The binder covers a surface of a bacterial MbtH domain protein formed from helices, a short strand and adjoining loops, where aromatic and aliphatic side chains lie among polar and charged ones.

Target sequence: MNNPFDNESGEFVVLINDEGQHSLWPTFRETPKGWRIAFGEGGRSRAECLGYIEQAWTDIRPLSLRA

The binder is a nanobody of 119 residues, with this starting sequence: QVQLVESGGGLVQAGGSLRLSCAASGSTSSIIHMGWYRQAPGKQRELVATITRGGRTNYADSVKGRFTISRDNAKNTVYLQMNSLKPEDTAVYYCRHIDVSGVPYNGYWGQGTQVTVSS

Predicted complex (target, then binder):
Amino acid sequence: MNNPFDNESGEFVVLINDEGQHSLWPTFRETPKGWRIAFGEGGRSRAECLGYIEQAWTDIRPLSLRA
Amino acid sequence: QVQLVESGGGLVQAGGSLRLSCAASGSTSSIIHMGWYRQAPGKQRELVATITRGGRTNYADSVKGRFTISRDNAKNTVYLQMNSLKPEDTAVYYCRHIDVSGVPYNGYWGQGTQVTVSS
Repeated sequence: MNNPFDNESGEFVVLINDEGQHSLWPTFRETPKGWRIAFGEGGRSRAECLGYIEQAWTDIRPLSLRA
Repeated sequence: QVQLVESGGGLVQAGGSLRLSCAASGSTSSIIHMGWYRQAPGKQRELVATITRGGRTNYADSVKGRFTISRDNAKNTVYLQMNSLKPEDTAVYYCRHIDVSGVPYNGYWGQGTQVTVSS
């Protein structure tokens, strides 16, 4: 397995952007421009981060559909 | 990679019912949200219904009480039960699955299924 986003034992954060979109992000990777930590600063489990996203991201409309 | 296949569209009389299905294949473990959108001729694509992994639903006001979204997590399949259909429900219906791993645009779209409601 070479995909760090699928590593069940990895450390993750939840990122959020100004459009309210959320992302599961491994802690060892640089945070992309336009995103900030919404949950799990310092690292949390993959399951915890996914649970957070499920509760926090209730309106999944992307920017392209909210002109 | 995730591939989505919609089915269940067709022609139906006003007041009738249809059930749409959308099955996902591929790597699906980080798909958190599933949903249905529609696009009528000459209009922008609009949200119809969404459902979270845990079953929390949201509906557009125009379909509340008539449409029901559901999902089967074991089959990675989302359904839309459409009752009391009206001519204004005529559109191409698209399913979408949101994969939250990585870049912010990992949402997947199906090719669409036509729903036509005659008066």

Numbering runs sequentially along each chain and follows no antibody scheme, and residues belong to the binder unless assigned to the target. All structures and binding changes are computed predictions, not measurements. The starting design, the first running best, has no reliably predicted placement on the target.

## Mutant 1: H33->F

For H33->F in CDR1, predicted affinity goes up sharply. The binder now takes up a defined position, with F33 against target I53, W57 and I60. A nonpolar ring probably suits this hydrophobic patch better than the polar histidine. The replacement is carried forward.

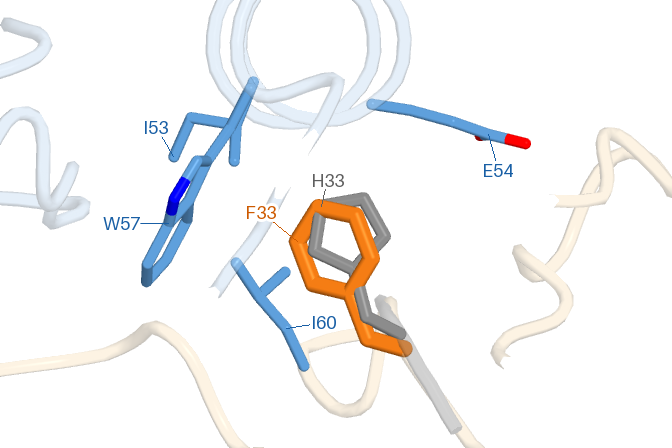
H33->F, with the old side chain in gray, the new one in orange and target I53, E54, W57 and I60 in blue. Only one of the repeated predictions is pictured each time, with dashes for its possible hydrogen bonds; the text counts only contacts that most of the models share.

## Mutant 2: V103->A and Y105->P

In the model, V103->A with Y105->P, both in CDR3, improves binding. Y105 has no stable partner, whereas P105 rests against target Q21, W35 and W57. A103 retains valine's contacts with target W25 and W35 but no longer reaches target P32.

Elsewhere, S29 and S30 gain hydrogen bonds to target D6 and R46, and I98 meets target W57, while bonds to the backbone of target T58 and L24 disappear. Proline may stiffen the loop and fit against the tryptophans, although its contribution is not isolated. Both replacements are kept.

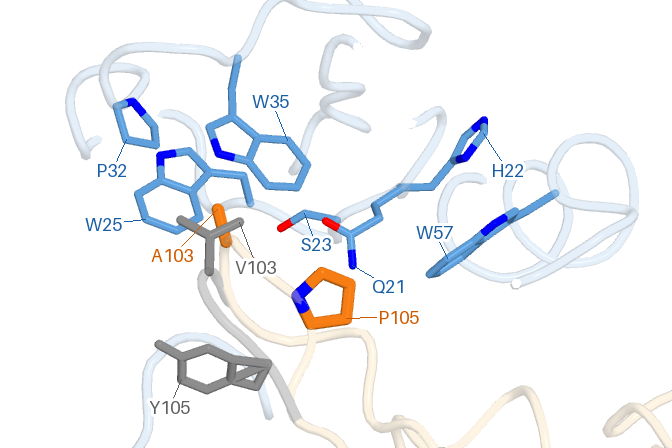
V103->A and Y105->P beside target Q21, W25, P32, W35 and W57.

## Mutant 3: G54->S and G107->D

On this prediction, G54->S in CDR2 and G107->D in CDR3 would make binding stronger. S54 preserves glycine's backbone hydrogen bond to target E54 and adds another through its hydroxyl. Position 107 makes no lasting contact in either form. F33 also reaches target E54, and framework Y37 meets target P62 and L65. The gain belongs to the pair, which joins the running best.

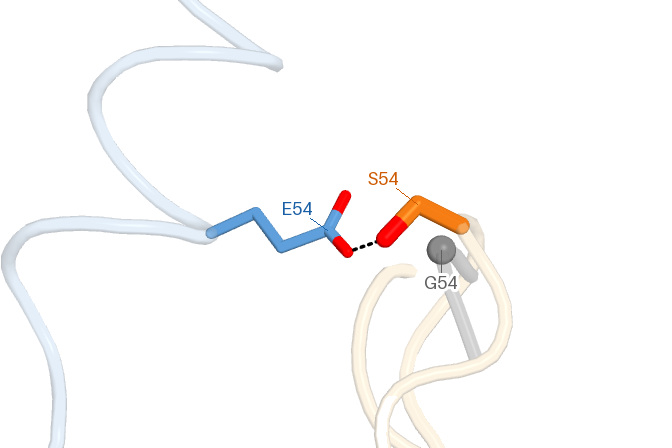
G54->S beside target E54.

## Mutant 4: S29->M and P104->Y

The binder with S29->M in CDR1 and P104->Y in CDR3 is predicted to fall far short of the running best. M29 touches target D6 and R46 but lacks serine's side-chain hydrogen bonds to them. Y104 gives up proline's contact with target W35, and framework contacts with target P62, S64 and L65 are lost. Either replacement could be responsible, and neither is kept.

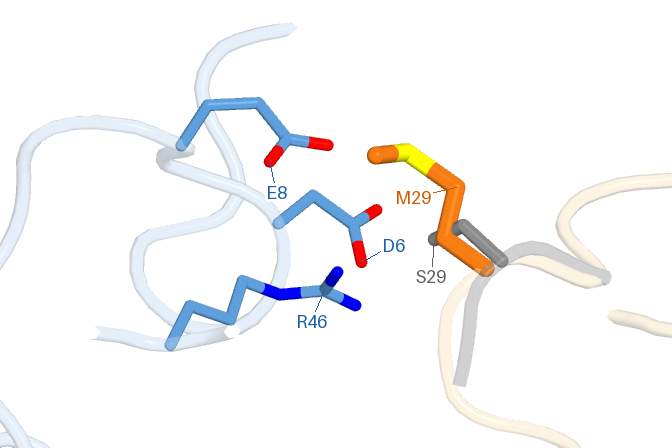
S29->M beside target D6, E8 and R46.

## Mutant 5: S29->N and G102->L

As for S29->N with G102->L in CDR3, modelled binding ends up about as strong as before. N29 retains the backbone hydrogen bond to target R46 but loses serine's side-chain bonds, which suggests that they are dispensable. L102 bonds to target S23 through its backbone, as glycine does, and its side chain adds no contact. The running best stands.

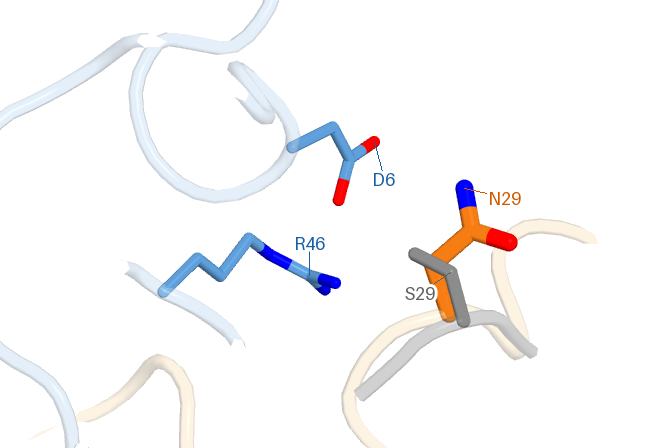
S29->N beside target D6 and R46.

## Mutant 6: I32->N and T50->I

The variant with I32->N in CDR1 and T50->I in CDR2 is expected to bind more weakly than the running best. N32 exchanges packing against target L50 and E54 for a hydrogen bond to the backbone of target L50, and S29 loses a bond to target R46. I50 sits more closely on target I60 than threonine does. The loss of nonpolar contact at position 32 may outweigh that gain. The pair is dropped.

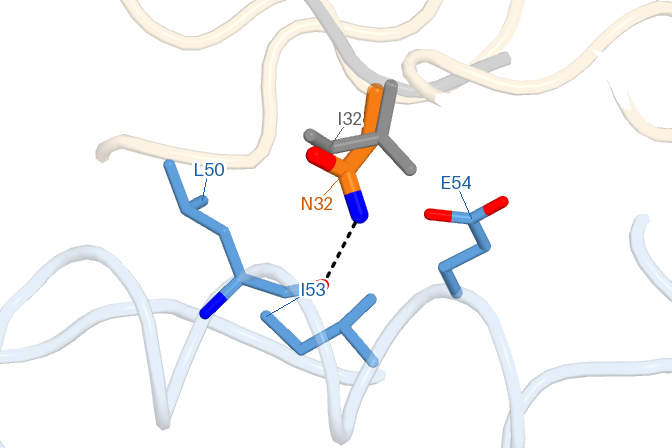
I32->N beside target L50, I53 and E54.

## Mutant 7: S54->A

For S54->A, predicted affinity stays essentially flat. Alanine removes the hydroxyl bond to target E54 and preserves the backbone bond. The hydroxyl therefore seems to add little and is unlikely to explain the gain in mutant 3. The running best retains S54.

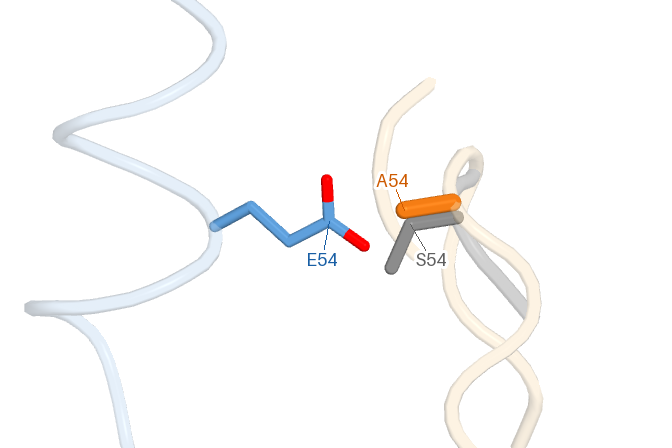
S54->A beside target E54.

## Mutant 8: I32->V and G102->S

Combining I32->V and G102->S is predicted to improve binding. V32 stays against target E54 but no longer reaches target L50, and S102 makes the same backbone bond to target S23 as glycine. Framework Q44 loses its bond to the backbone of target S64. These contacts do not explain the improvement. Both replacements are carried forward.

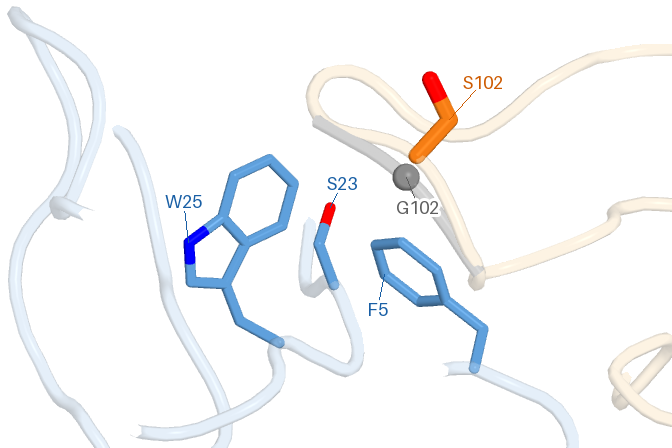
G102->S beside target F5, S23 and W25.

## Mutant 9: P104->D

On this prediction, P104->D would make binding much weaker. Proline lies against target W35, whereas aspartate finds no stable partner, and a new bond from the V100 backbone to target S23 does not compensate. This lone replacement suggests that proline's packing, its restraint of the loop, or both are important, which would also fit mutant 4. P104 stays.

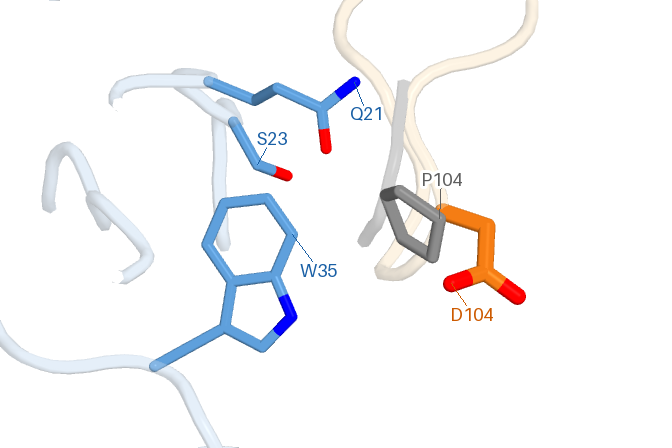
P104->D beside target Q21, S23 and W35.

## Mutant 10: S101->R and P104->F

The binder with S101->R and P104->F, both in CDR3, greatly underperforms the running best in the model. R101 maintains contact with target F5 and adds a salt bridge to target D6, but F104 only grazes target W35. V100 and A103 gain contacts, while R56 loses its bond to target E54. Given mutant 9, removal of proline is the likelier cause, and an aromatic ring appears to be no substitute. Neither replacement is kept.

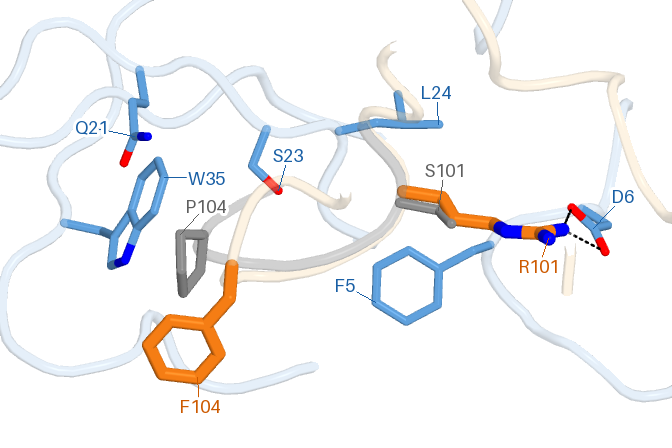
S101->R and P104->F beside target F5, D6, Q21 and W35.

## Mutant 11: V100->L and P105->A

As for V100->L and P105->A in CDR3, computed binding ends up far worse. L100 preserves the backbone pairing with target L24 and the contact with target I53, and also reaches target W57. A105 still touches target W57 but loses target Q21 and W35. Losing proline's packing and rigidity is a plausible cause, though the bulkier leucine may contribute. The pair is discarded.

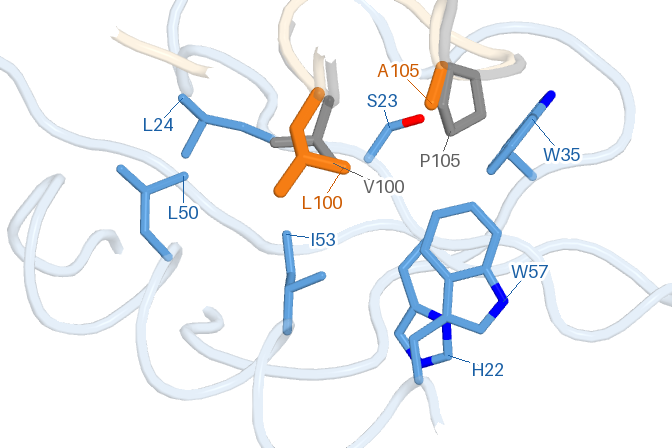
V100->L and P105->A beside target L24, W35, I53 and W57.

## Mutant 12: S29->V and S101->G

The variant with S29->V and S101->G is expected to bind on par with the running best. V29 loses the hydrogen bonds to target D6 and R46, S30 also releases target R46, and G101 only brushes target F5, where serine packs. These contacts may matter little, or new packing of V32 on target L50 and V100 on target W57 may offset them. The running best is unchanged.

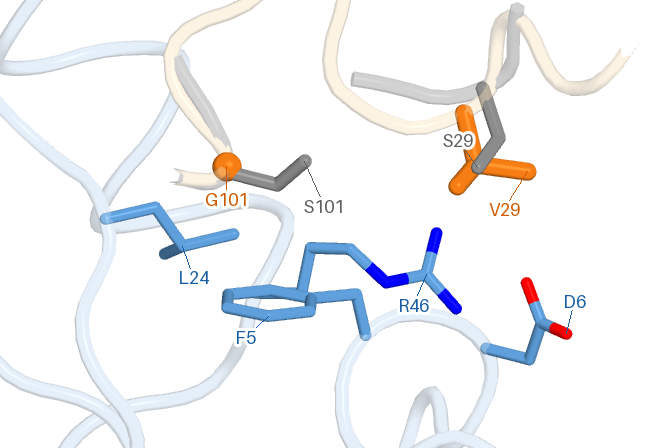
S29->V and S101->G beside target F5, D6, L24 and R46.

## Mutant 13: R56->K

For R56->K in CDR2, predicted affinity is about level. Arginine donates a hydrogen bond to the backbone of target E54, whereas the shorter lysine makes only marginal contact. That bond seems expendable, at least when the positive charge remains. R56 stays.

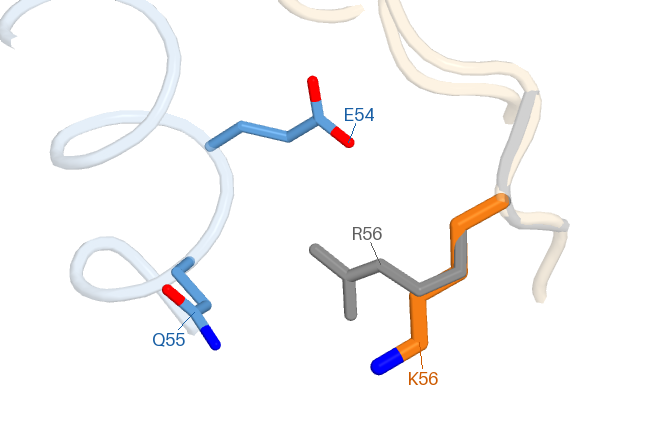
R56->K beside target E54 and Q55.

## Mutant 14: F33->Y and S102->K

Combining F33->Y and S102->K is predicted to impair binding. Y33 forms hydrogen bonds to the backbone of target I53, E54 and W57, but its packing shrinks to target W57 and I60. K102 retains the backbone bond to target S23. Burying a hydroxyl may cost more than its bonds return, although the lysine could also be responsible. Neither replacement is adopted.

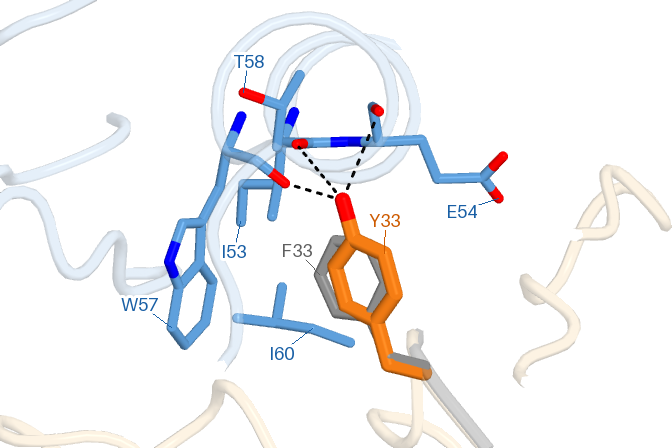
F33->Y beside target I53, E54, W57, T58 and I60.

## Mutant 15: S29->N and V32->I

On this prediction, S29->N and V32->I would leave binding much the same. N29 bonds to target D6 but lacks serine's side-chain bond to target R46, and I32 regains contact with target L50. This tolerance of isoleucine hints that S102 contributes to the gain in mutant 8, without isolating it. The running best stands.

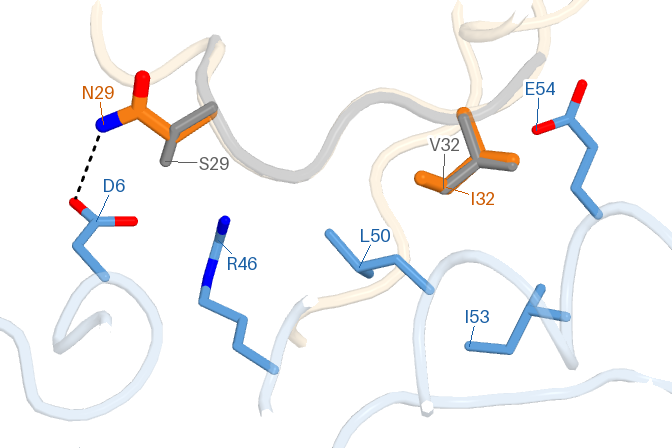
S29->N and V32->I beside target D6, R46, L50 and E54.

## Mutant 16: F33->L and P105->R

The binder with F33->L and P105->R is predicted to trail the running best by a wide margin. F33 and P105 both rest on target W57 and the residues around it. Without them the binder has no reliable placement, so new contacts cannot be assigned or the effects separated. The pair is dropped.

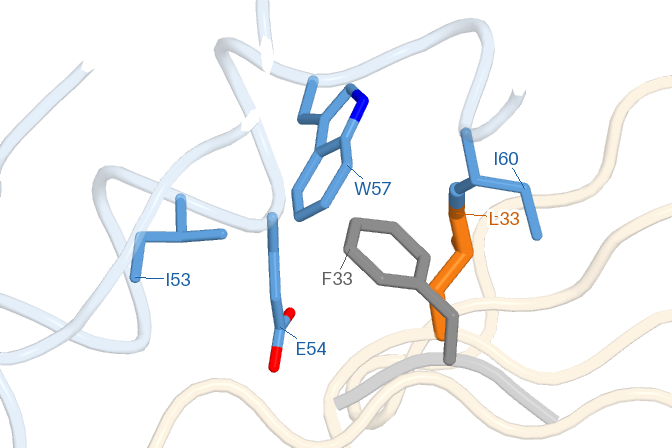
F33->L beside target I53, E54, W57 and I60.

## Mutant 17: F33->L and I98->V

As for F33->L with I98->V in CDR3, modelled binding ends up much weaker. L33 holds only target I60, losing target I53, E54 and W57, and V32 loses target E54. V98 retains isoleucine's contacts with target W57 and I60. The likely cause is that leucine cannot cover the patch as the broad phenyl ring does, though F33->L is never tested alone. Neither replacement is kept.

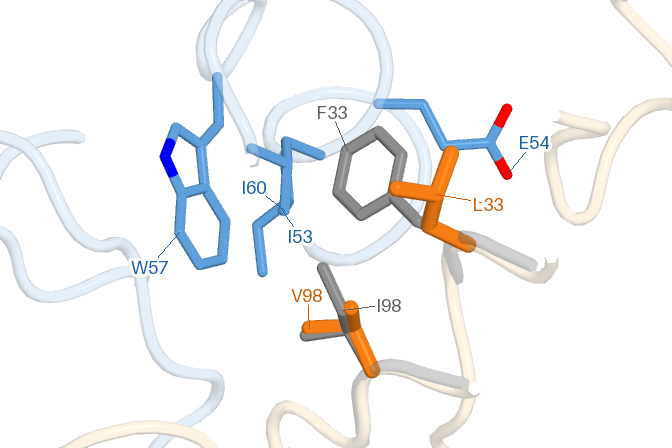
F33->L and I98->V beside target I53, E54, W57 and I60.

## What the predictions favor

The overall best design is mutant 8, which carries I32->V, H33->F, G54->S, G102->S, V103->A, Y105->P and G107->D. Its interface is confidently modelled, and it is predicted to bind far better than the starting design.

Final sequence: QVQLVESGGGLVQAGGSLRLSCAASGSTSSIVFMGWYRQAPGKQRELVATITRSGRTNYADSVKGRFTISRDNAKNTVYLQMNSLKPEDTAVYYCRHIDVSSAPPNDYWGQGTQVTVSS

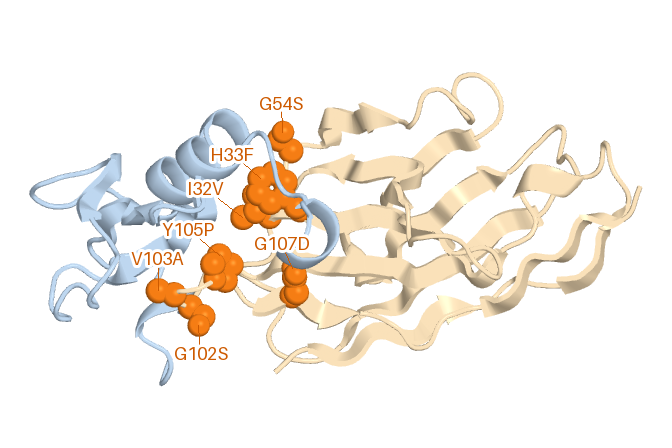
The final complex, with the target in pale blue, the binder in pale orange and side chains that differ from the start as orange spheres.

The predictions favor close nonpolar packing around the target's tryptophans. Position 33 does best with phenylalanine spanning target I53, E54, W57 and I60. Positions 104 and 105 do best with prolines, both against target W35 and the latter also against target Q21 and W57. Around this core, I98 and A103 add packing, the backbones of V100 and S102 bond to the target strand, and framework residues cover target P62 and L65.

Valine or isoleucine suits position 32, and serine is a reasonable choice at 102. Positions 29, 54 and 56 tolerate the loss of side-chain hydrogen bonds, and 101 accepts glycine. The predictions argue against replacing either proline, or placing a smaller or more polar side chain at 33. In these mutants, extra hydrogen bonds or a salt bridge do not make up for lost packing in the core.